The starting design is a 65-residue minibinder whose two helices lie against a surface of strands and loops on elongation factor P from the Parcubacteria group.

Starting binder: QEEKEKKKKEFDKILKKIFQKVFNTYRKLMSLPFSEEIKESIHRIYIAIVKQLNKIREKFYKKLQ

Target, possibly a single domain of the protein: MYSMSDLKVGKIITHENAPYQIVKAEHSKQARSAAVLRTKMRNLITGQMLEQTFQSGDTAQEADLENIQVNFLYKDAANFVFMNNETYDQFELSAQAVGDDWRYIKEGEDVVVMFFEGKPVSLALPPKVDLKVTEAPPGVKGDSATNATKKVKLETGYEVDVPLFIKEGNMVRVNTESGEYVERVN

Folding the sequences together gives this model.
């Protein structure tokens, strides 16, 4: 059970029998009234946004979530397909539910999927992942040597800026929160 | 139609067993000390098999409709 002061960006609550993640939270206080918390929350099942205002003394139910390791099988134009490693049941996440996380998952690799009441709602990524560079242009020096980076394509299709010494076939570490290159692994 | 639902459930059971065997075999092969080149080939074969099995499932479901 969360109090108003516990409701920060990233928290997931149960609201009207659905999991909502707080994406924005702003405190507001009027001269003679108790403080209120104005939030924007995303329904993790439908993707719809909801604006919710909480008053002092209000509580919210913490969402009961389960993280399950599953195998990422493949994606098509609209859906990402996974398989539970223990039951072998297949399920999908929509491209909307995956969002930018497509950048960091490889077909055939185990990933963590967050479930709410038996329904898959989102990926739960580690803070960093290692990915192979599949396309890298030659480095261009001379024009911007002090800030020289180049854009490469990773095995997931994600394009990221890396130092000029990175070559096709290298493994690079990427931060899954920022999307930025961290270091060469090999 | 109740008969179509029975056929669908039976097919799903068979397919689930096939996916289980494919996945477990893939895991066993990837645990062996193969080179990265061989592991990449095993991975590609695994994904190709999974995609084909899903295509078969989709065709079977269309026939039941």
């Amino acid at each position: 059970m969360y109090s108003m002061s516990d409701l920060k960006v990233g928290k997931i609550i149960t609201h009207e029998n659905a999991p909502y993640q707080i994406v924005k939270a702003e405190h507001s206080k009027q001269a003679r009234s108790a403080a209120v918390l104005r939030t924007k929350m995303r329904n993790l099942i439908t993707g719809q946004m909801l604006e919710q205002t909480f008053q002092s003394g209000d509580t919210a139910q913490e969402a009961d979530l389960e993280n399950i390791q599953v195998n990422f099988l493949y994606k098509d134009a609209a859906n990402f397909v996974f398989m539970n490693n223990e039951t072998y049941d297949q399920f999908e996440l929509s491209a909307q539910a995956v969002g930018d996380d497509w950048r960091y998952i490889k077909e055939g690799e185990d990933v963590v999927v967050m479930f709410f009441e038996g329904k898959p709602v989102s990926l739960a990524l580690p803070p960093k992942v290692d990915l192979k560079v599949t396309e890298a242009p030659p480095g261009v020096k001379g024009d911007s040597a002090t800030n020289a980076t180049k854009k490469v394509k990773l095995e997931t299709g994600y394009e990221v800026d890396v130092p000029l010494f990175i070559k096709e076939g290298n493994m690079v570490r990427v931060n899954t929160e920022s999307g930025e290159y961290v270091e060469r692994v090999n | 139609q109740e008969e179509k639902e029975k056929k669908k459930k039976e097919f799903d059971k068979i397919l689930k067993k096939i996916f289980q065997k494919v996945f477990n075999t893939y895991r066993k092969l990837m645990s062996l000390p193969f080179s990265e080149e061989i592991k990449e080939s095993i991975h590609r074969i695994y994904i190709a098999i999974v995609k084909q099995l899903n295509k078969i499932r989709e065709k079977f479901y269309k026939k039941l409709q």

Helix 1 of the binder covers the target's Asn71, Met83, Asn85 and Tyr88 and forms salt bridges with its Asp89 and Asp110. Helix 2 lies across the target's Leu73, Tyr74, Glu107 and Gly108. Every residue mentioned with a number above 65 belongs to the target, and the rest belong to the binder. All structures and binding effects here are computed, not measured.

## Design 1: Ile18Val

Ile18, in helix 1, has no lasting contact with the target. Does Ile18Val strengthen binding?

Prediction: No, binding stays roughly where it was. Valine also stays clear of the target, so the lost methyl group probably matters little. The starting binder remains the working design.

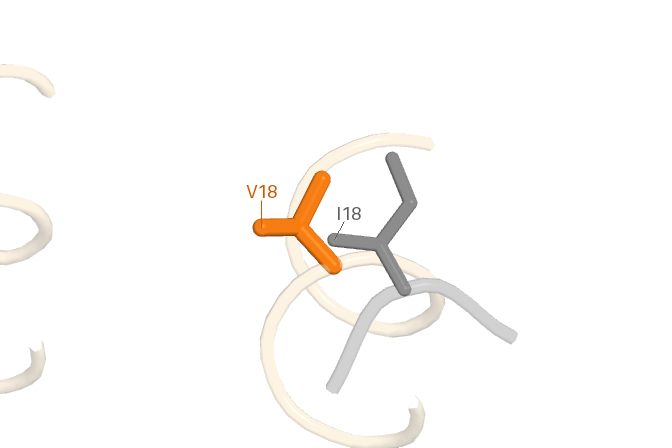
Ile18Val, with no target residue close enough to draw; close-ups show old side chains in gray, new ones in orange and target residues in blue. Only one of the repeated predictions is pictured each time, with dashes for its possible hydrogen bonds; the text follows the consensus of the predictions, so the two can differ.

## Design 2: Gln20Lys and Glu36Asp

Gln20 rests against the target's Tyr88, while Glu36, in helix 2, makes no regular contact. Are Gln20Lys and Glu36Asp together deleterious to binding?

Prediction: No, they are advantageous, and both enter the working design. Lys20 still lies against Tyr88, where a long, positive side chain may suit the aromatic ring. Asp36 stays unengaged, and the binder's Glu40 loses its salt bridge to Lys132. Neither change can be credited separately.

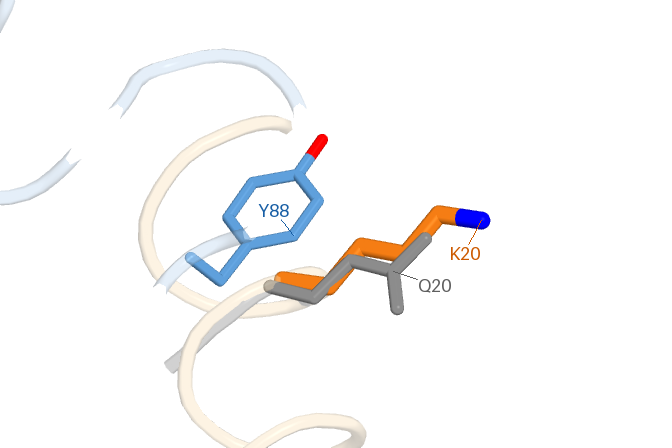
Gln20Lys beside the target's Tyr88.

## Design 3: Lys51Leu

Lys51, in helix 2, leans on the target's Tyr74. Is Lys51Leu enhancing, neutral or detrimental for affinity?

Prediction: Detrimental, so Lys51 stays. Leucine leaves Tyr74 and only grazes Glu107. The shorter, branched side chain seems unable to follow the ring as lysine does.

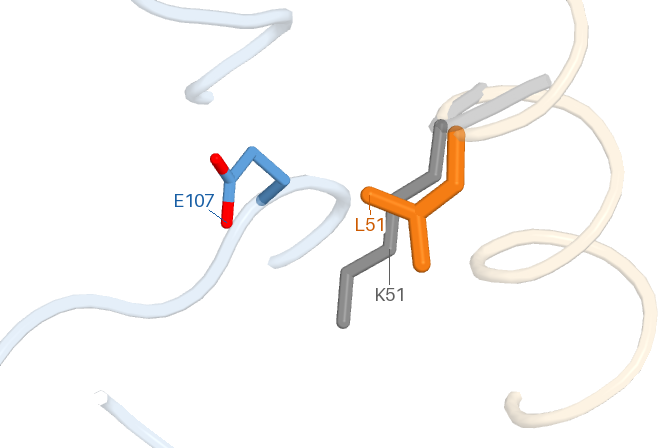
Lys51Leu and the target's Glu107, with the old binder laid onto the new pose.

## Design 4: Lys20Tyr and Asn54Gln

Lys20 lies against the target's Tyr88, and Asn54, in helix 2, hydrogen-bonds to Tyr74 and Gln90. Do Lys20Tyr and Asn54Gln tighten the binder's hold?

Prediction: No, binding gets much weaker, and the pair is dropped. The complex cannot be modelled reliably, so there are no new contacts to interpret, and this design alone cannot say which change is responsible.

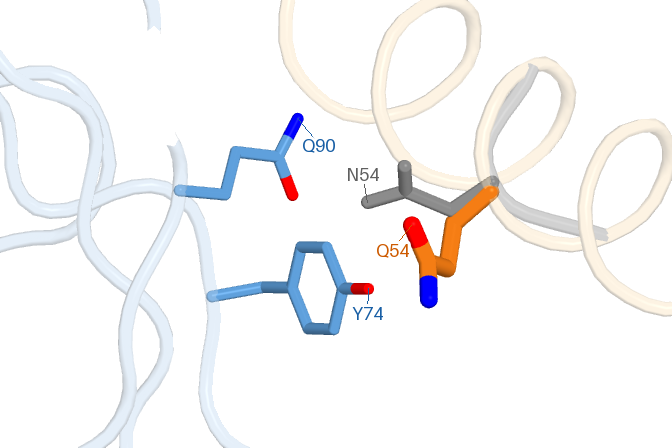
Asn54Gln near the target's Tyr74 and Gln90, with the variant laid onto the earlier pose.

## Design 5: Phe19Tyr

Phe19, in helix 1, sits against the target's Met83 and Gln90. Is Phe19Tyr deleterious?

Prediction: No, it is neutral, and it is not adopted. Tyrosine hydrogen-bonds to Gln90 but gives up the packing, apparently an even trade.

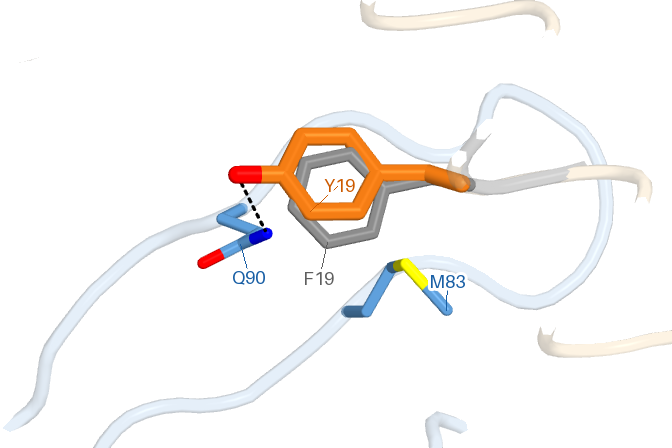
Phe19Tyr with the target's Met83 and Gln90.

## Design 6: Asn54Gln

Asn54 still hydrogen-bonds to the target's Tyr74 and Gln90. How should Asn54Gln alone be classified: enhancing, neutral or detrimental?

Prediction: Enhancing, and Gln54 joins the working design. It makes no persistent contact here, so the contacts do not explain the gain. The result does implicate Lys20Tyr in design 4, perhaps because a bulky ring fits poorly beside Tyr88.

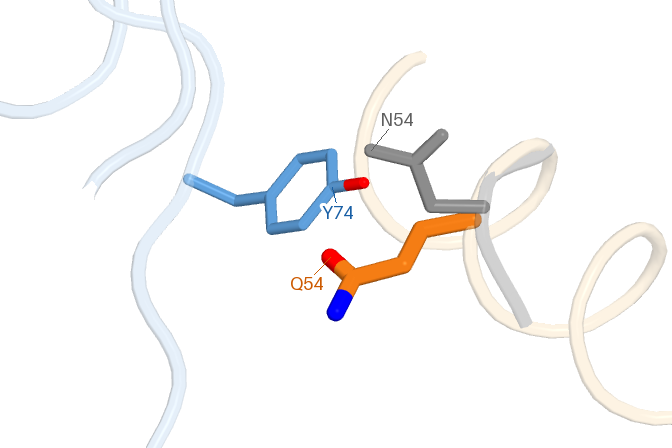
Asn54Gln and the target's Tyr74, with the old binder laid onto the new pose.

## Design 7: Phe23Lys and Arg57Lys

Phe23, in helix 1, nestles among the target's Asn71, Met83, Asn85 and Tyr88. Arg57, in helix 2, just brushes Gln90. Do Phe23Lys and Arg57Lys strengthen binding?

Prediction: No, binding is about the same, and neither is kept. Lys23 retains contact with Asn71, hydrogen-bonds to Asn85 and forms a salt bridge with Asp110, while Lys57 pairs with Asp89. These polar interactions may offset the loss of the ring.

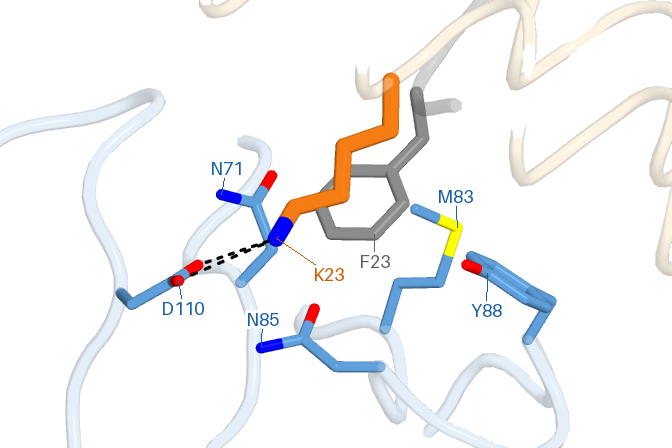
Phe23Lys among the target's Asn71, Met83, Asn85, Tyr88 and Asp110.

## Design 8: Arg27Ser

Arg27, in helix 1, forms a salt bridge with the target's Asp110. Does Arg27Ser harm binding?

Prediction: Yes, it is strongly deleterious, and Arg27 stays. No dependable binding arrangement emerges. Serine is short and uncharged, so loss of the salt bridge is the likely cause.

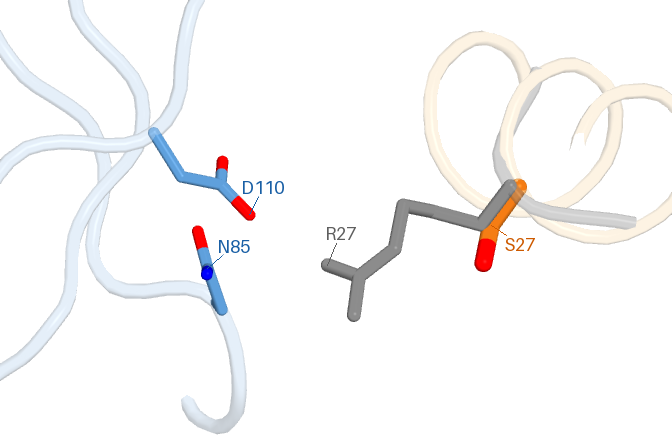
Arg27Ser near the target's Asn85 and Asp110, with the variant laid onto the earlier pose.

## Design 9: His43Tyr

His43, in helix 2, makes only glancing contact with the target's Glu107 and Gly108. Classify the effect of His43Tyr on affinity: enhancing, neutral or detrimental?

Prediction: Enhancing, and the change is carried forward. Tyr43 settles against Lys106 and Glu107 and hydrogen-bonds to the Glu107 backbone. Its larger ring and hydroxyl probably engage this loop more fully.

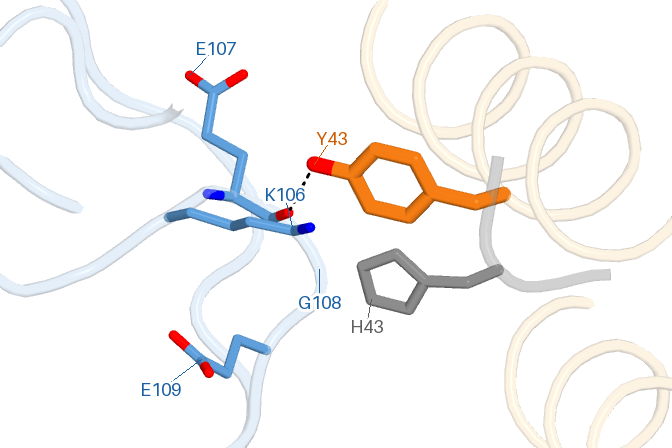
His43Tyr alongside the target's Lys106, Glu107, Gly108 and Glu109.

## Design 10: Asn24Gln and Arg57Met

Asn24, in helix 1, touches and hydrogen-bonds to the target's Tyr88. Arg57 now hydrogen-bonds to Tyr74 and Gln90. Do Asn24Gln and Arg57Met improve the binder's grip?

Prediction: No, binding hardly moves, and the working design stands. Gln24 preserves both interactions with Tyr88, while Met57 merely skims Tyr74. The hydrogen bonds of Arg57 appear dispensable, at least in this pairing.

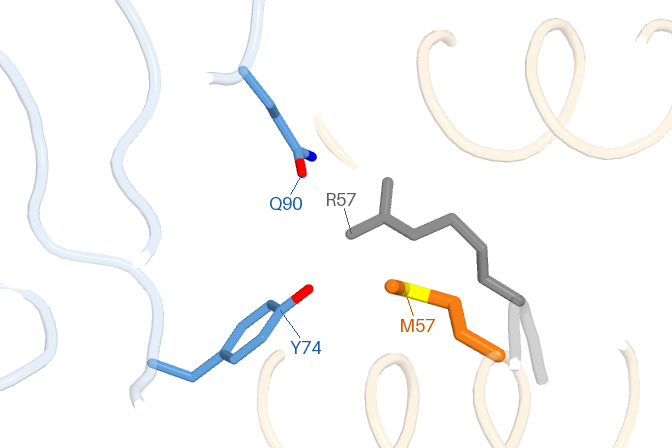
Arg57Met with the target's Tyr74 and Gln90.

## Design 11: Ile47Asn

Ile47, in helix 2, presses against the target's Glu107. Is Ile47Asn deleterious?

Prediction: Yes, severely, and Ile47 is retained. The binder's placement becomes uncertain. Asparagine is polar and less favorable in a helix, so it may weaken both the packing and the helix itself.

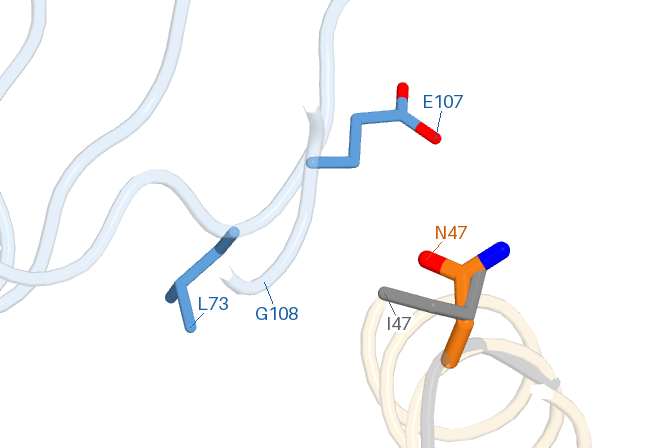
Ile47Asn near the target's Leu73, Glu107 and Gly108, with the variant laid onto the earlier pose.

## Design 12: Phe19Tyr and Tyr46Phe

Phe19 now rests on the target's Gln90. Tyr46, in helix 2, hydrogen-bonds to Asn71 and lies against Gly108. Are Phe19Tyr and Tyr46Phe together enhancing, neutral or detrimental?

Prediction: Enhancing, and both join the working design. Tyr19 hydrogen-bonds to Gln90 while also contacting Met83 and Tyr88. Phe46, lacking a hydroxyl, meets the nonpolar Leu73, and Ile47 gains contact with Tyr74. Better hydrophobic packing is a plausible reason. Phe19Tyr was neutral in an earlier background, but Tyr46Phe is untested alone, so the credit stays with the pair.

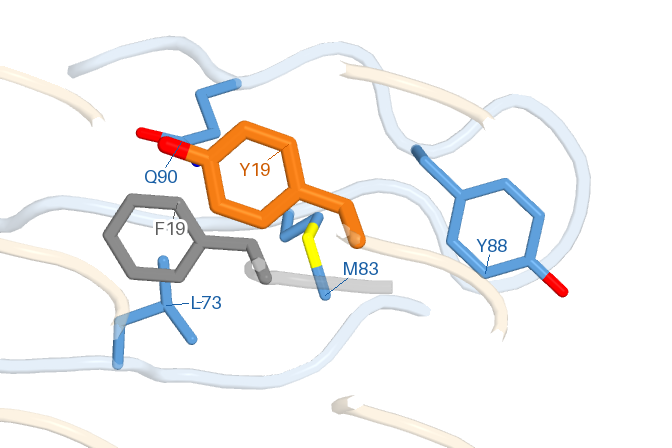
Phe19Tyr with the target's Leu73, Met83, Tyr88 and Gln90.

## Design 13: Arg27Lys

Arg27 is still paired with the target's Asp110. Does Arg27Lys strengthen binding?

Prediction: No, binding stays about level, and arginine remains. Lysine keeps the salt bridge. Set beside the serine result, this suggests that the position needs reach and positive charge, which either residue supplies.

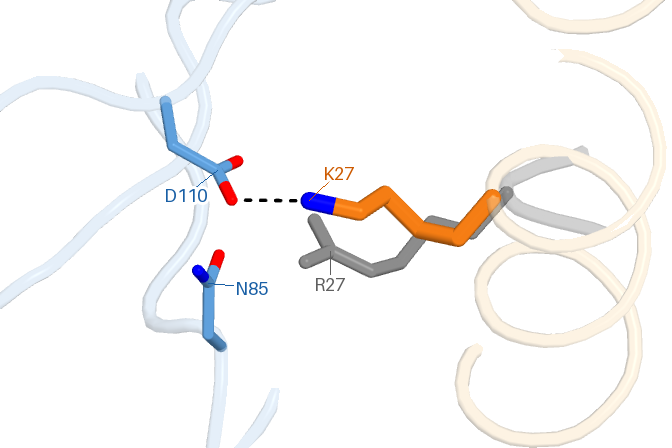
Arg27Lys with the target's Asn85 and Asp110.

## Design 14: Glu2Lys and Lys16Ala

In helix 1, Glu2 does not engage the target, while Lys16 forms a salt bridge with Asp89. Are Glu2Lys and Lys16Ala deleterious?

Prediction: No, they are neutral, and neither is adopted. Lys2 is likewise unengaged, and Ala16 lightly touches Thr87 and Tyr88. The bridge to Asp89 seems to contribute little.

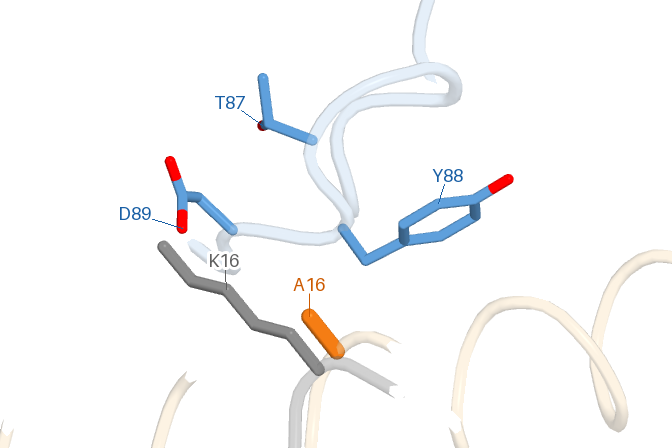
Lys16Ala near the target's Thr87, Tyr88 and Asp89.

## Design 15: Phe23Leu

Phe23 remains surrounded by the target's Asn71, Met83, Asn85 and Tyr88. Is the effect of Phe23Leu enhancing, neutral or detrimental?

Prediction: Strongly detrimental, so Phe23 stays. Leucine only grazes Asn71, Leu73 and Gly108, and the binder's Lys16 and Lys20 lose their contacts with Asp89 and Tyr88, respectively. Leucine probably neither fills the site like phenylalanine nor compensates with polar bonds like lysine.

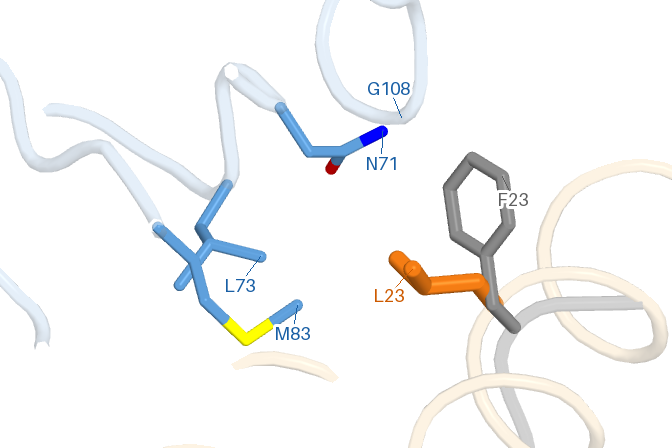
Phe23Leu with the target's Asn71, Leu73, Met83 and Gly108, the old binder laid onto the new pose.

## Design 16: Tyr19Arg and Phe23Asn

Tyr19 contacts the target's Met83 and Tyr88 and hydrogen-bonds to Gln90. One helical turn away, Phe23 shares Met83 and Tyr88 and also meets Asn71 and Asn85. Do Tyr19Arg and Phe23Asn strengthen the binder's hold?

Prediction: No, binding gets far weaker, and both are discarded. No trustworthy model of the complex results. Removing both rings likely strips the packing over Met83 and Tyr88, though each change's share is unknown.

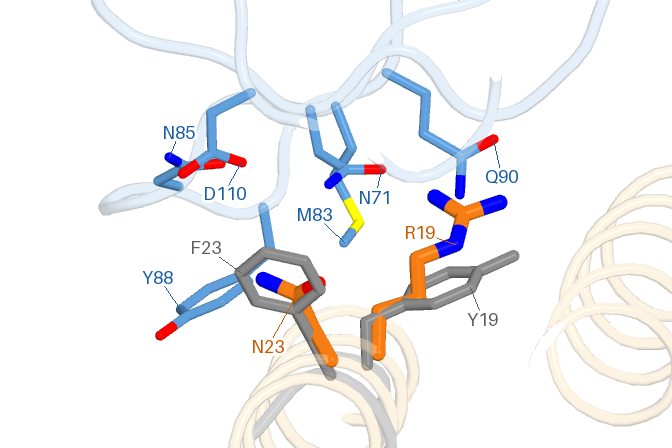
Tyr19Arg and Phe23Asn near the target's Asn71, Met83, Asn85, Tyr88, Gln90 and Asp110, with the variant laid onto the earlier pose.

## Design 17: Lys16Thr and Arg27Lys

Lys16 and Arg27 form salt bridges with the target's Asp89 and Asp110, respectively. Are Lys16Thr and Arg27Lys harmful to binding?

Prediction: No, they are neutral, and the working design is unchanged. Thr16 gives up Asp89 and rests against Tyr88, while Lys27 holds Asp110. Again the bridge to Asp89 looks optional.

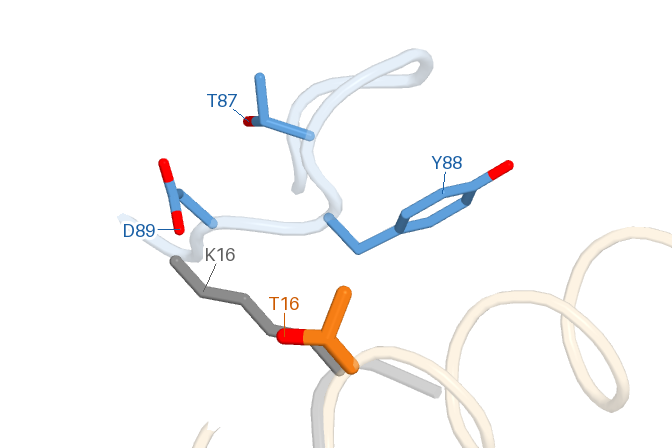
Lys16Thr beside the target's Thr87, Tyr88 and Asp89.

## What the target favors

The best overall is design 12, carrying Phe19Tyr, Gln20Lys, Glu36Asp, His43Tyr, Tyr46Phe and Asn54Gln. It is predicted to bind far better than the start, with a confidently modelled interface.

Final binder: QEEKEKKKKEFDKILKKIYKKVFNTYRKLMSLPFSDEIKESIYRIFIAIVKQLQKIREKFYKKLQ

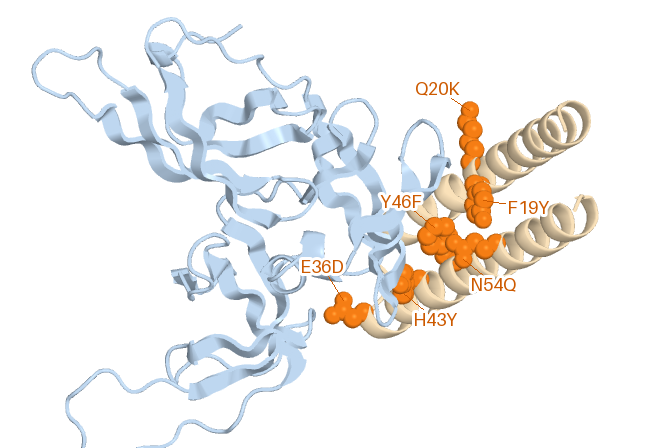
The final complex, with the target in pale blue, the binder in pale orange and side chains that differ from the start as orange spheres.

On helix 1, the predictions favor aromatic rings at 19 and 23 over the target's Met83 and Tyr88, lysine at 20 beside Tyr88, and arginine or lysine at 27 to pair with Asp110. Lysine at 23 is tolerated, at least alongside Arg57Lys.

On helix 2, they favor tyrosine at 43 against the target's Glu107 and Gly108, with nonpolar Phe46 and Ile47 over Leu73. Lys51 lies along Tyr74, and Gln54 hydrogen-bonds to Tyr74 and Gln90 in the final model, where Asp36 also reaches Lys132.

Binder positions 2, 16, 18, 24 and 57 appear to tolerate the changes tried. The predictions argue against leucine at 23 or 51, serine at 27, asparagine at 47, replacing both rings at 19 and 23 with polar side chains, and probably tyrosine at 20.